The target is a bacterial TIGR04338 family metallohydrolase: MTTQNRDVHRSAVYRAEDQWSATLDRGGVVDFFGSVIDVPEQLRFGSLEAAQTYVDDVVAHLGVPPVRVRHRRGGTRAHFSQGEIAIPTTHGWAMRESVVLHEVAHHVCFTDRSSGAHDRYFAATMLVLADIRFGPGAALLLRTGYQAAGVPVEETV

The starting minibinder is: ETLLEIVINNFYEETGKEVSEEDLKKVADYIEKKTKEHPSPDAEIRIAMNAFLPLFKKAGVDFSWTQ

Predicted starting complex, target first:
């Protein structure tokens, strides 16, 4: 299988998503016009079963094949490996909706393109997922973060 | 593309509206001040996001969270 040999945007994708996810956790952003903006709070999963149910709903909505969510031993980040989503359940950061959606985006890109890279197709998929789950405002926030980090994003129509 | 350009272009692409000269100055001043205070790649991402949301709130864009 041929995949991208250099995955050159991996760090930039994670940097943008870490800032985006932190915004979704805290809510509220100091407005330079003198008021605080309330941003919707993302889901946090109390168990693998809850995360699996969430993922099942998302992939069914997209019309893509189901994917197993399992525990990851070791590491502090979730990953997509061997056609499955693996979450280190002992790390609260990894049990967040935005982190799980990142792995769903890998599942989609792997299914559609046999790709595991953090490329422009991954970013586009992640923006679609953000729109579906959080709405257009959260998706545009992530797009802004990707652009600021140097992640290639598709031009809007 | 600069952080200012990213923020202003995304606002226009989503809303179809130009940012007023007054708001453009406020956004530019905010970005310059914060970038000087926090010169790191992570800070640049956060600064762009923080500059973007207030423009949407001022424009009255409704963000629905229905999932």

Every structure and every effect on binding described here comes from a model's predictions, not from measurement.

The first round tries N10M/E13D, and computed binding goes down sharply. On the binder's first helix, Asn10 hydrogen-bonds to target Thr144 and Gln147, while Glu13 only grazes target Thr156. The model cannot place the variant reliably. Methionine's lack of an amide is a plausible cause, though the two substitutions are not separated.

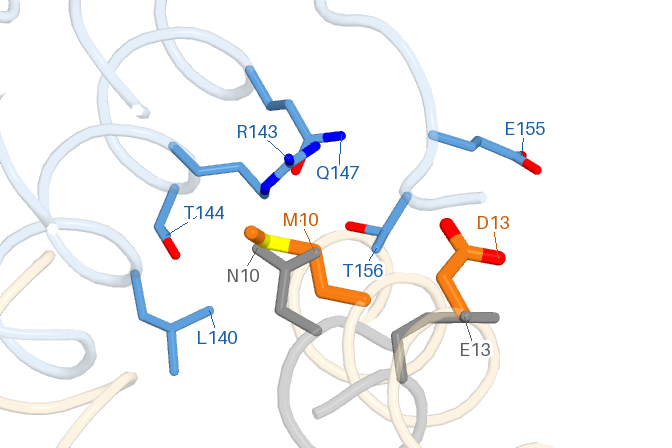
N10M/E13D near target Thr144, Gln147 and Thr156, with old side chains in gray, new ones in orange and target residues in blue. Dashes in these pictures mark polar contacts in a single prediction; the discussion ignores those that don't recur across predictions.

Again from the starting design, I45Q/N50V ranks far worse. On the binder's third helix, Ile45 nestles against target Arg15, Ala16, Gln19, Gly145, Ala148 and Ala149, and Asn50 meets target Val29. The variant has no dependable placement. Polar glutamine probably suits the alanine-rich patch poorly, but Val50 may contribute.

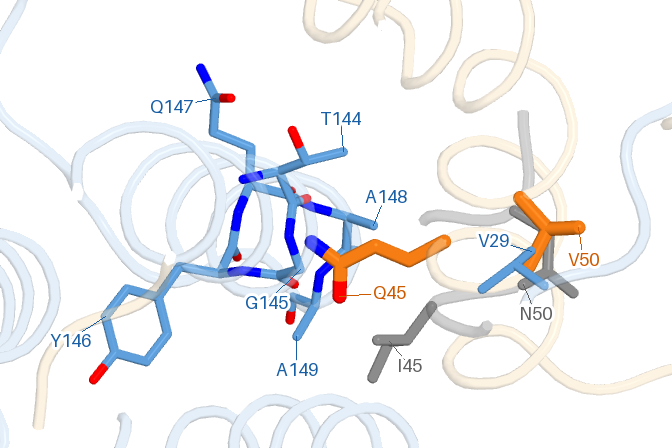
I45Q/N50V laid onto the earlier pose, near target Val29, Gly145 and Ala148.

E44L brings a large predicted loss. Binder Glu44, also on the third helix, only brushes target Ala148, and the variant's position is uncertain. The contacts do not explain this result.

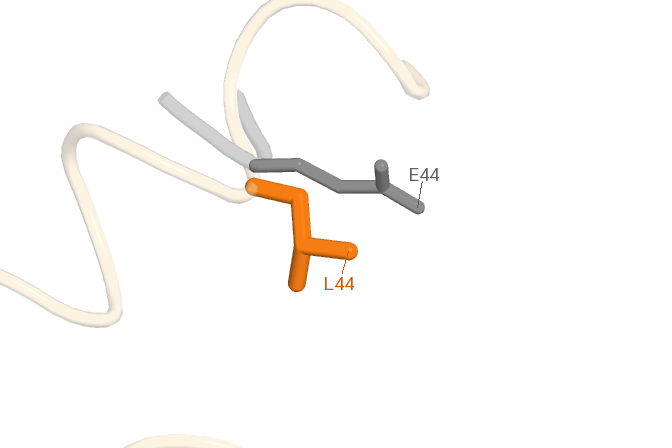
E44L laid onto the earlier pose, with no target residue close enough to draw.

With L53E/W65P, the design is much less likely to bind, by the model. Binder Leu53 rests against target Val29 and Leu141, and Trp65, in the binder's tail, against target Phe134 and Gly135. No trustworthy complex emerges. A charge among nonpolar side chains could be costly, as could proline's constraint on the tail.

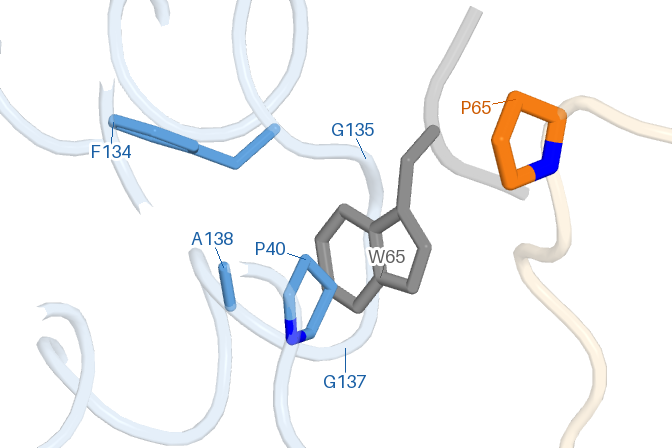
W65P laid onto the earlier pose, near target Pro40, Phe134 and Gly135.

D42R ranks worse. Binder Asp42, early in the third helix, lightly touches target Arg15 and Gln19, whereas arginine meets target Ala22 and the binder shifts. The backbone at binder Pro41 and Ile45 gains hydrogen bonds to target Gln19, but binder Leu3, Glu14 and Lys26 lose target Ala148, Leu140 and Phe33, respectively. A negative charge may be the better neighbor for target Arg15.

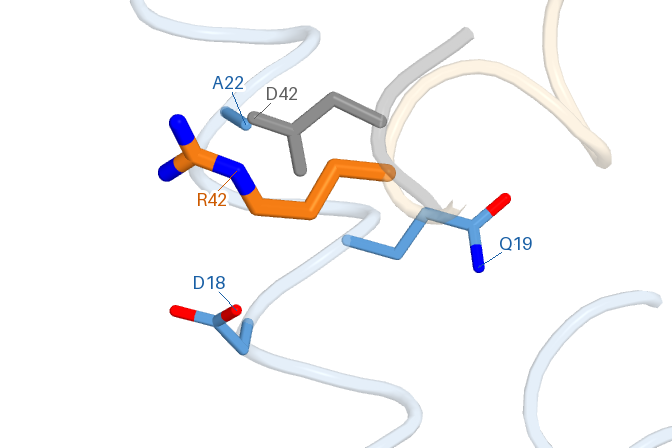
D42R near target Asp18, Gln19 and Ala22, with the old binder laid onto the new pose.

The next round, N10Q/W65A, gives a large predicted loss. Glutamine keeps binder Asn10's amide but extends it, perhaps too far for target Thr144 and Gln147. Alanine removes the ring that lay against target Phe134 and Gly135. Without a reliable structure, this round cannot apportion the loss.

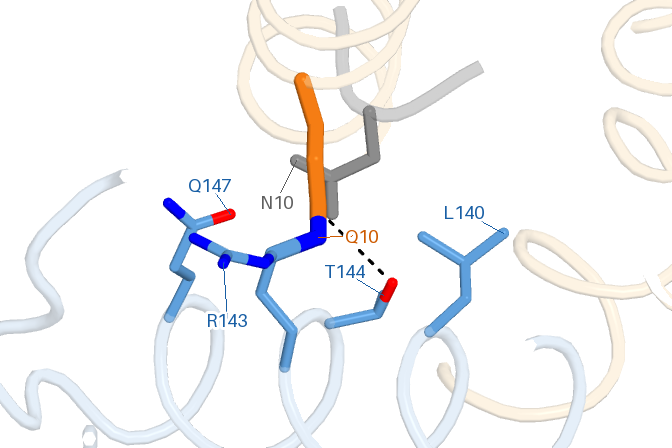
N10Q beside target Arg143, Thr144 and Gln147.

For N10H/D23K, computed binding falls steeply, and the model settles on no clear arrangement. Histidine may not reproduce binder Asn10's hydrogen-bond geometry. Lysine also reverses the charge of Asp23, which lies on the binder's second helix against target Phe33. Either could matter.

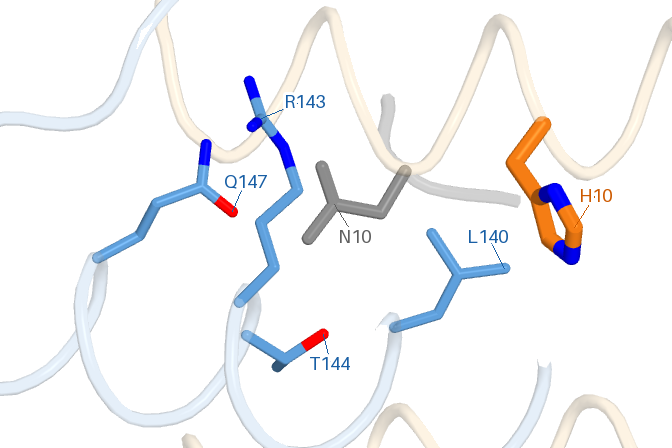
N10H laid onto the earlier pose, beside target Thr144 and Gln147.

D23V/K26S ranks far worse. Binder Asp23 and Lys26 both meet target Phe33, and Lys26 also reaches target Phe32 in the same loop. The new contacts are uncertain, but serine lacks the long carbon chain that lysine can lay across a ring, which may be part of the cost.

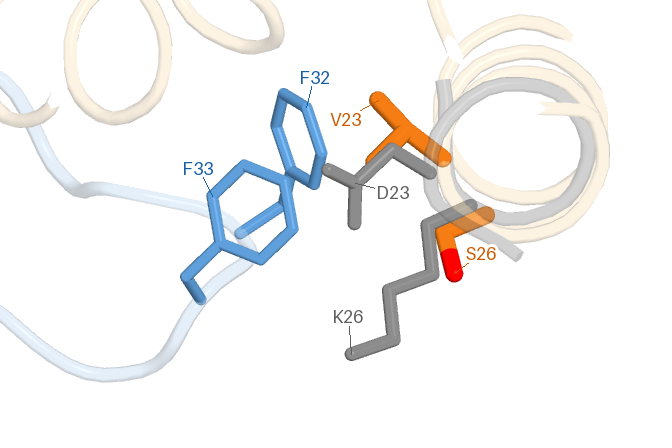
D23V/K26S laid onto the earlier pose, beside target Phe32 and Phe33.

F56Y produces a predicted loss. Binder Phe56, on the third helix, leans on target Leu140, and the variant cannot be placed with confidence. Tyrosine adds only a hydroxyl, suggesting that this position prefers a nonpolar side chain.

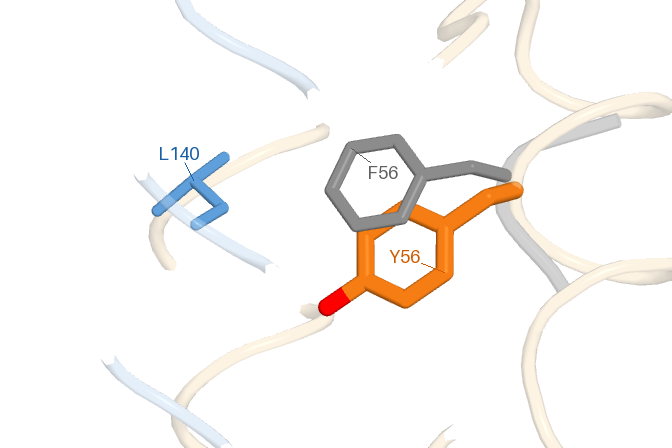
F56Y laid onto the earlier pose, beside target Leu140.

W65F leaves computed binding about the same and is not kept. Where binder Trp65 lay against target Phe134 and Gly135, phenylalanine only skims target Pro40 and Phe134. Binder Pro54 also loses target Ile37. The full tryptophan ring appears dispensable.

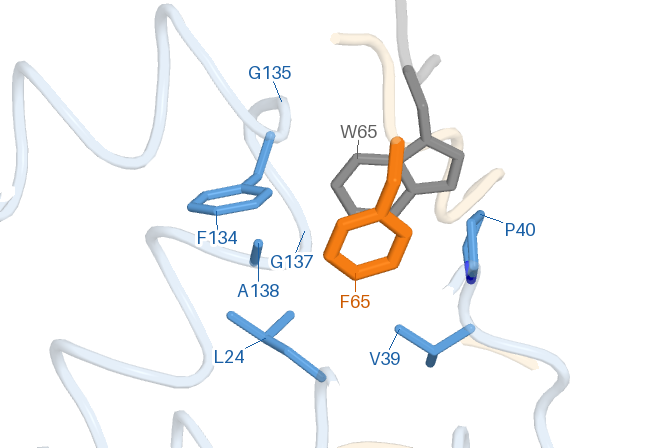
W65F near target Pro40, Phe134 and Gly135.

N10S/M49I makes binding much less likely, by the model, and leaves no credible placement. Binder Met49 reaches from the third helix to target Gln19, Trp20, Leu141 and Gly145. Branched isoleucine may not follow that path, and serine may be too short to replace binder Asn10's hydrogen bonds.

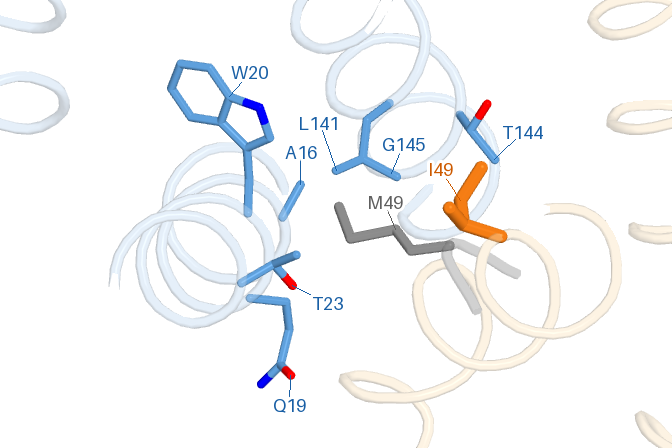
M49I laid onto the earlier pose, among target Gln19, Trp20, Leu141 and Gly145.

P54Y ranks better and replaces the starting design as the parent sequence. Binder Pro54 touches target Asp31, Phe32, Phe33 and Ile37, while tyrosine keeps only Phe33. Binder Val27 and Phe56 also loosen from target Phe32 and Leu140, respectively. The narrower contacts do not account for the gain, but pairing aromatic rings, or removing a proline from the third helix, might.

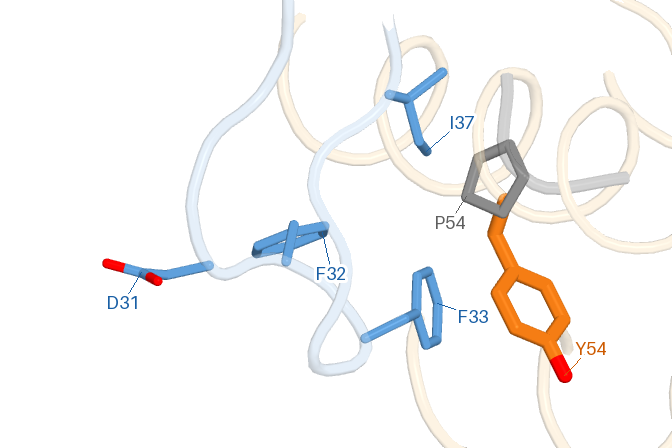
P54Y beside target Asp31, Phe32, Phe33 and Ile37.

Adding F63I yields a predicted gain and is carried forward. Both side chains, in the binder's tail, sit against target Gly137, so the contacts offer no explanation. Compact isoleucine may fit better over the helix surface that glycine leaves exposed.

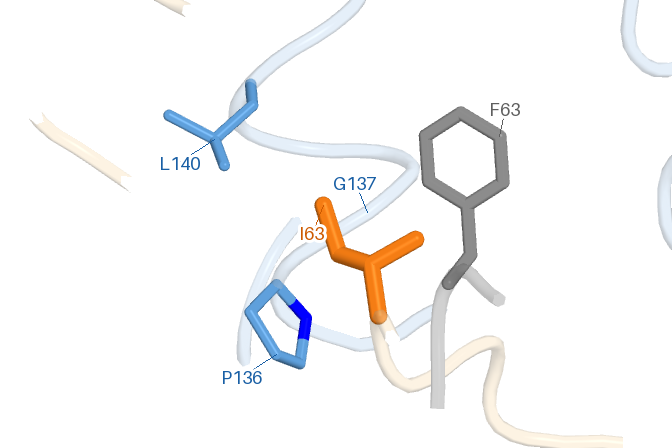
F63I near target Pro136, Gly137 and Leu140, with the old binder laid onto the new pose.

With L53F, computed binding drops sharply. In the current parent sequence, binder Leu53 contacts target Ile37, Val39 and Leu141, and phenylalanine meets the same residues. Since both are hydrophobic, the trouble is probably the ring's size or shape.

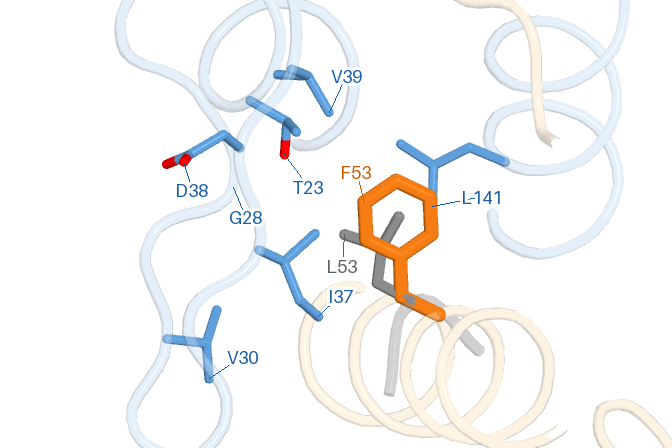
L53F among target Ile37, Val39 and Leu141.

L3V/I45L ranks far worse than the parent sequence. Shortening binder Leu3 ends its contact with target Ala148. Binder Leu45 keeps most of isoleucine's partners but loses target Gly145, as does binder Met49. New contacts from binder Ile6 to target Ala148 and binder Tyr30 to target Phe33 evidently do not compensate. Shape seems important here, though neither substitution is tested alone.

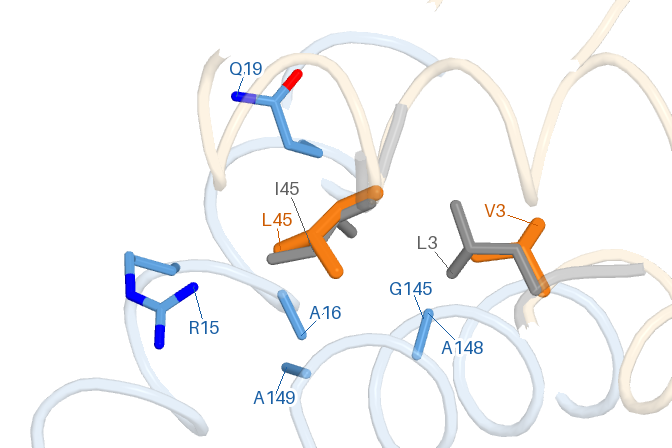
L3V/I45L near target Ala16, Gly145, Ala148 and Ala149.

D42L/R46A results in a large predicted loss. Binder Leu42 contacts target Arg15 more fully than aspartate did, binder position 46 stays marginal to target Gln19, and binder Tyr30 gains target Phe33. These contacts do not explain the loss. Together with D42R, it hints that Asp42's charge is useful, although removing binder Arg46 could also be responsible.

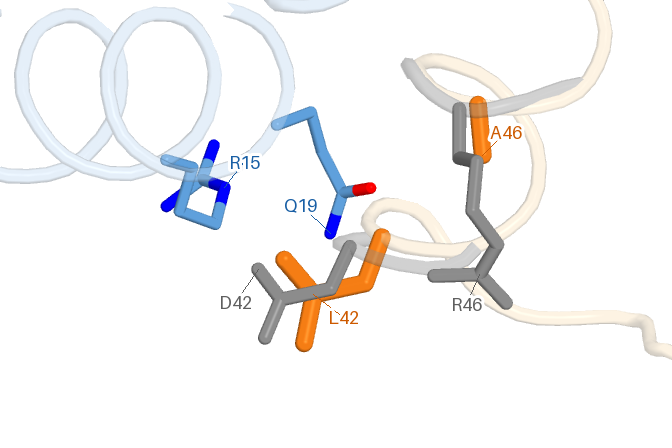
D42L/R46A beside target Arg15 and Gln19.

With W65A/T66K, computed binding goes up, and both substitutions join the parent sequence. Beforehand, binder Trp65 covers target Val39, Pro40, Gly137 and Ala138, and binder Thr66 shares a backbone hydrogen bond with target Phe134. Afterward, Ala65 has no consistent partner and Lys66 just grazes target Gly135, but binder Ile63 and Ser64 both gain target Val39. The tail may be settling into a better position. Alanine's tolerance here also points toward N10Q in the earlier N10Q/W65A loss, though the surrounding sequence differs.

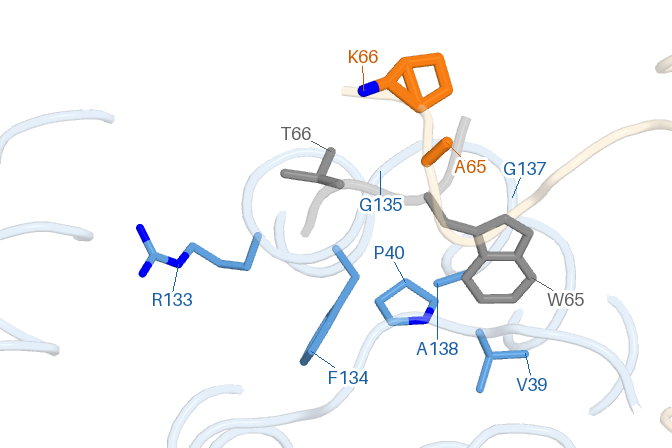
W65A/T66K near target Val39, Pro40, Phe134 and Gly135.

V27M/F56M is more likely to bind, by the model, and is kept. Binder Met27 lies against target Phe32, which valine scarcely reached, while Met56 gives up phenylalanine's faint contact with target Leu140. Elsewhere, binder Asn10 gains a hydrogen bond to target Arg143, and binder Leu53 settles against target Val39. The longer reach of Met27 is an appealing explanation, but either substitution could supply the gain.

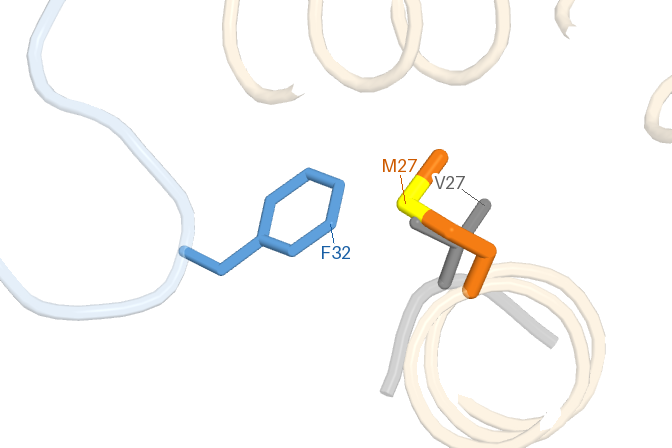
V27M beside target Phe32.

Y30W ranks about level, so the parent sequence stays. On the binder's second helix, Tyr30 contacts target Phe32. Tryptophan adds target Phe33, which binder Lys26 also gains. More contact with this loop apparently need not improve predicted binding.

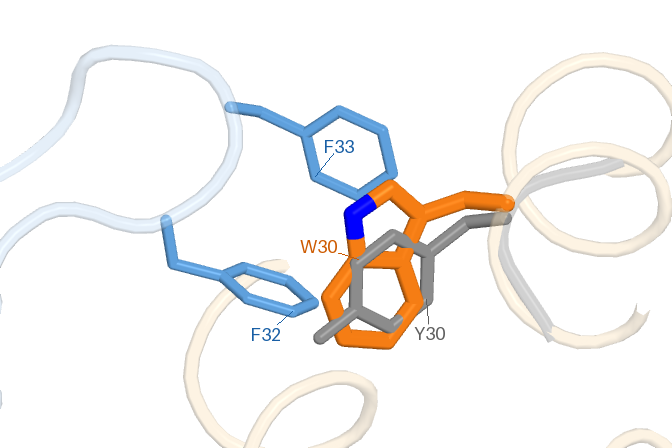
Y30W beside target Phe32 and Phe33.

The best design overall carries V27M/P54Y/F56M/F63I/W65A/T66K, ranks far better than the start and has a confidently predicted interface: ETLLEIVINNFYEETGKEVSEEDLKKMADYIEKKTKEHPSPDAEIRIAMNAFLYLMKKAGVDISAKQ

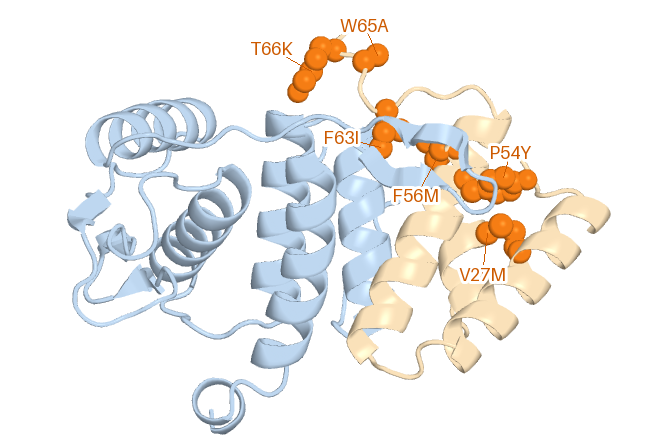
The final complex, with the target in pale blue, the binder in pale orange and side chains that differ from the start as orange spheres.

The predictions favor a binder whose third helix presents closely fitted hydrophobic side chains: Ile45 against target Ala16, Gly145, Ala148 and Ala149, Met49 against target Trp20 and Leu141, and Leu53 among target Val29, Ile37, Val39 and Leu141. On the first helix, they favor Leu3 against target Ala148 and the short amide of Asn10 hydrogen-bonding to target Arg143, Thr144 and Gln147. Every replacement of Asn10 ranks far worse, though always alongside another substitution. The target's Phe32 and Phe33 loop suits aromatic or long nonpolar partners, here binder Met27, Tyr30 and Tyr54. In the binder's tail, Ile63 and Ser64 cover target Val39 and Pro40 with no need for a large residue at 65.

The predictions disfavor a bulky ring at binder position 53, tyrosine at 56, and the tested replacements of the acidic Asp42 and Glu44. Evidence from paired substitutions also argues against polar side chains at binder positions 45 and 53, and against altered branching at 45 and 49.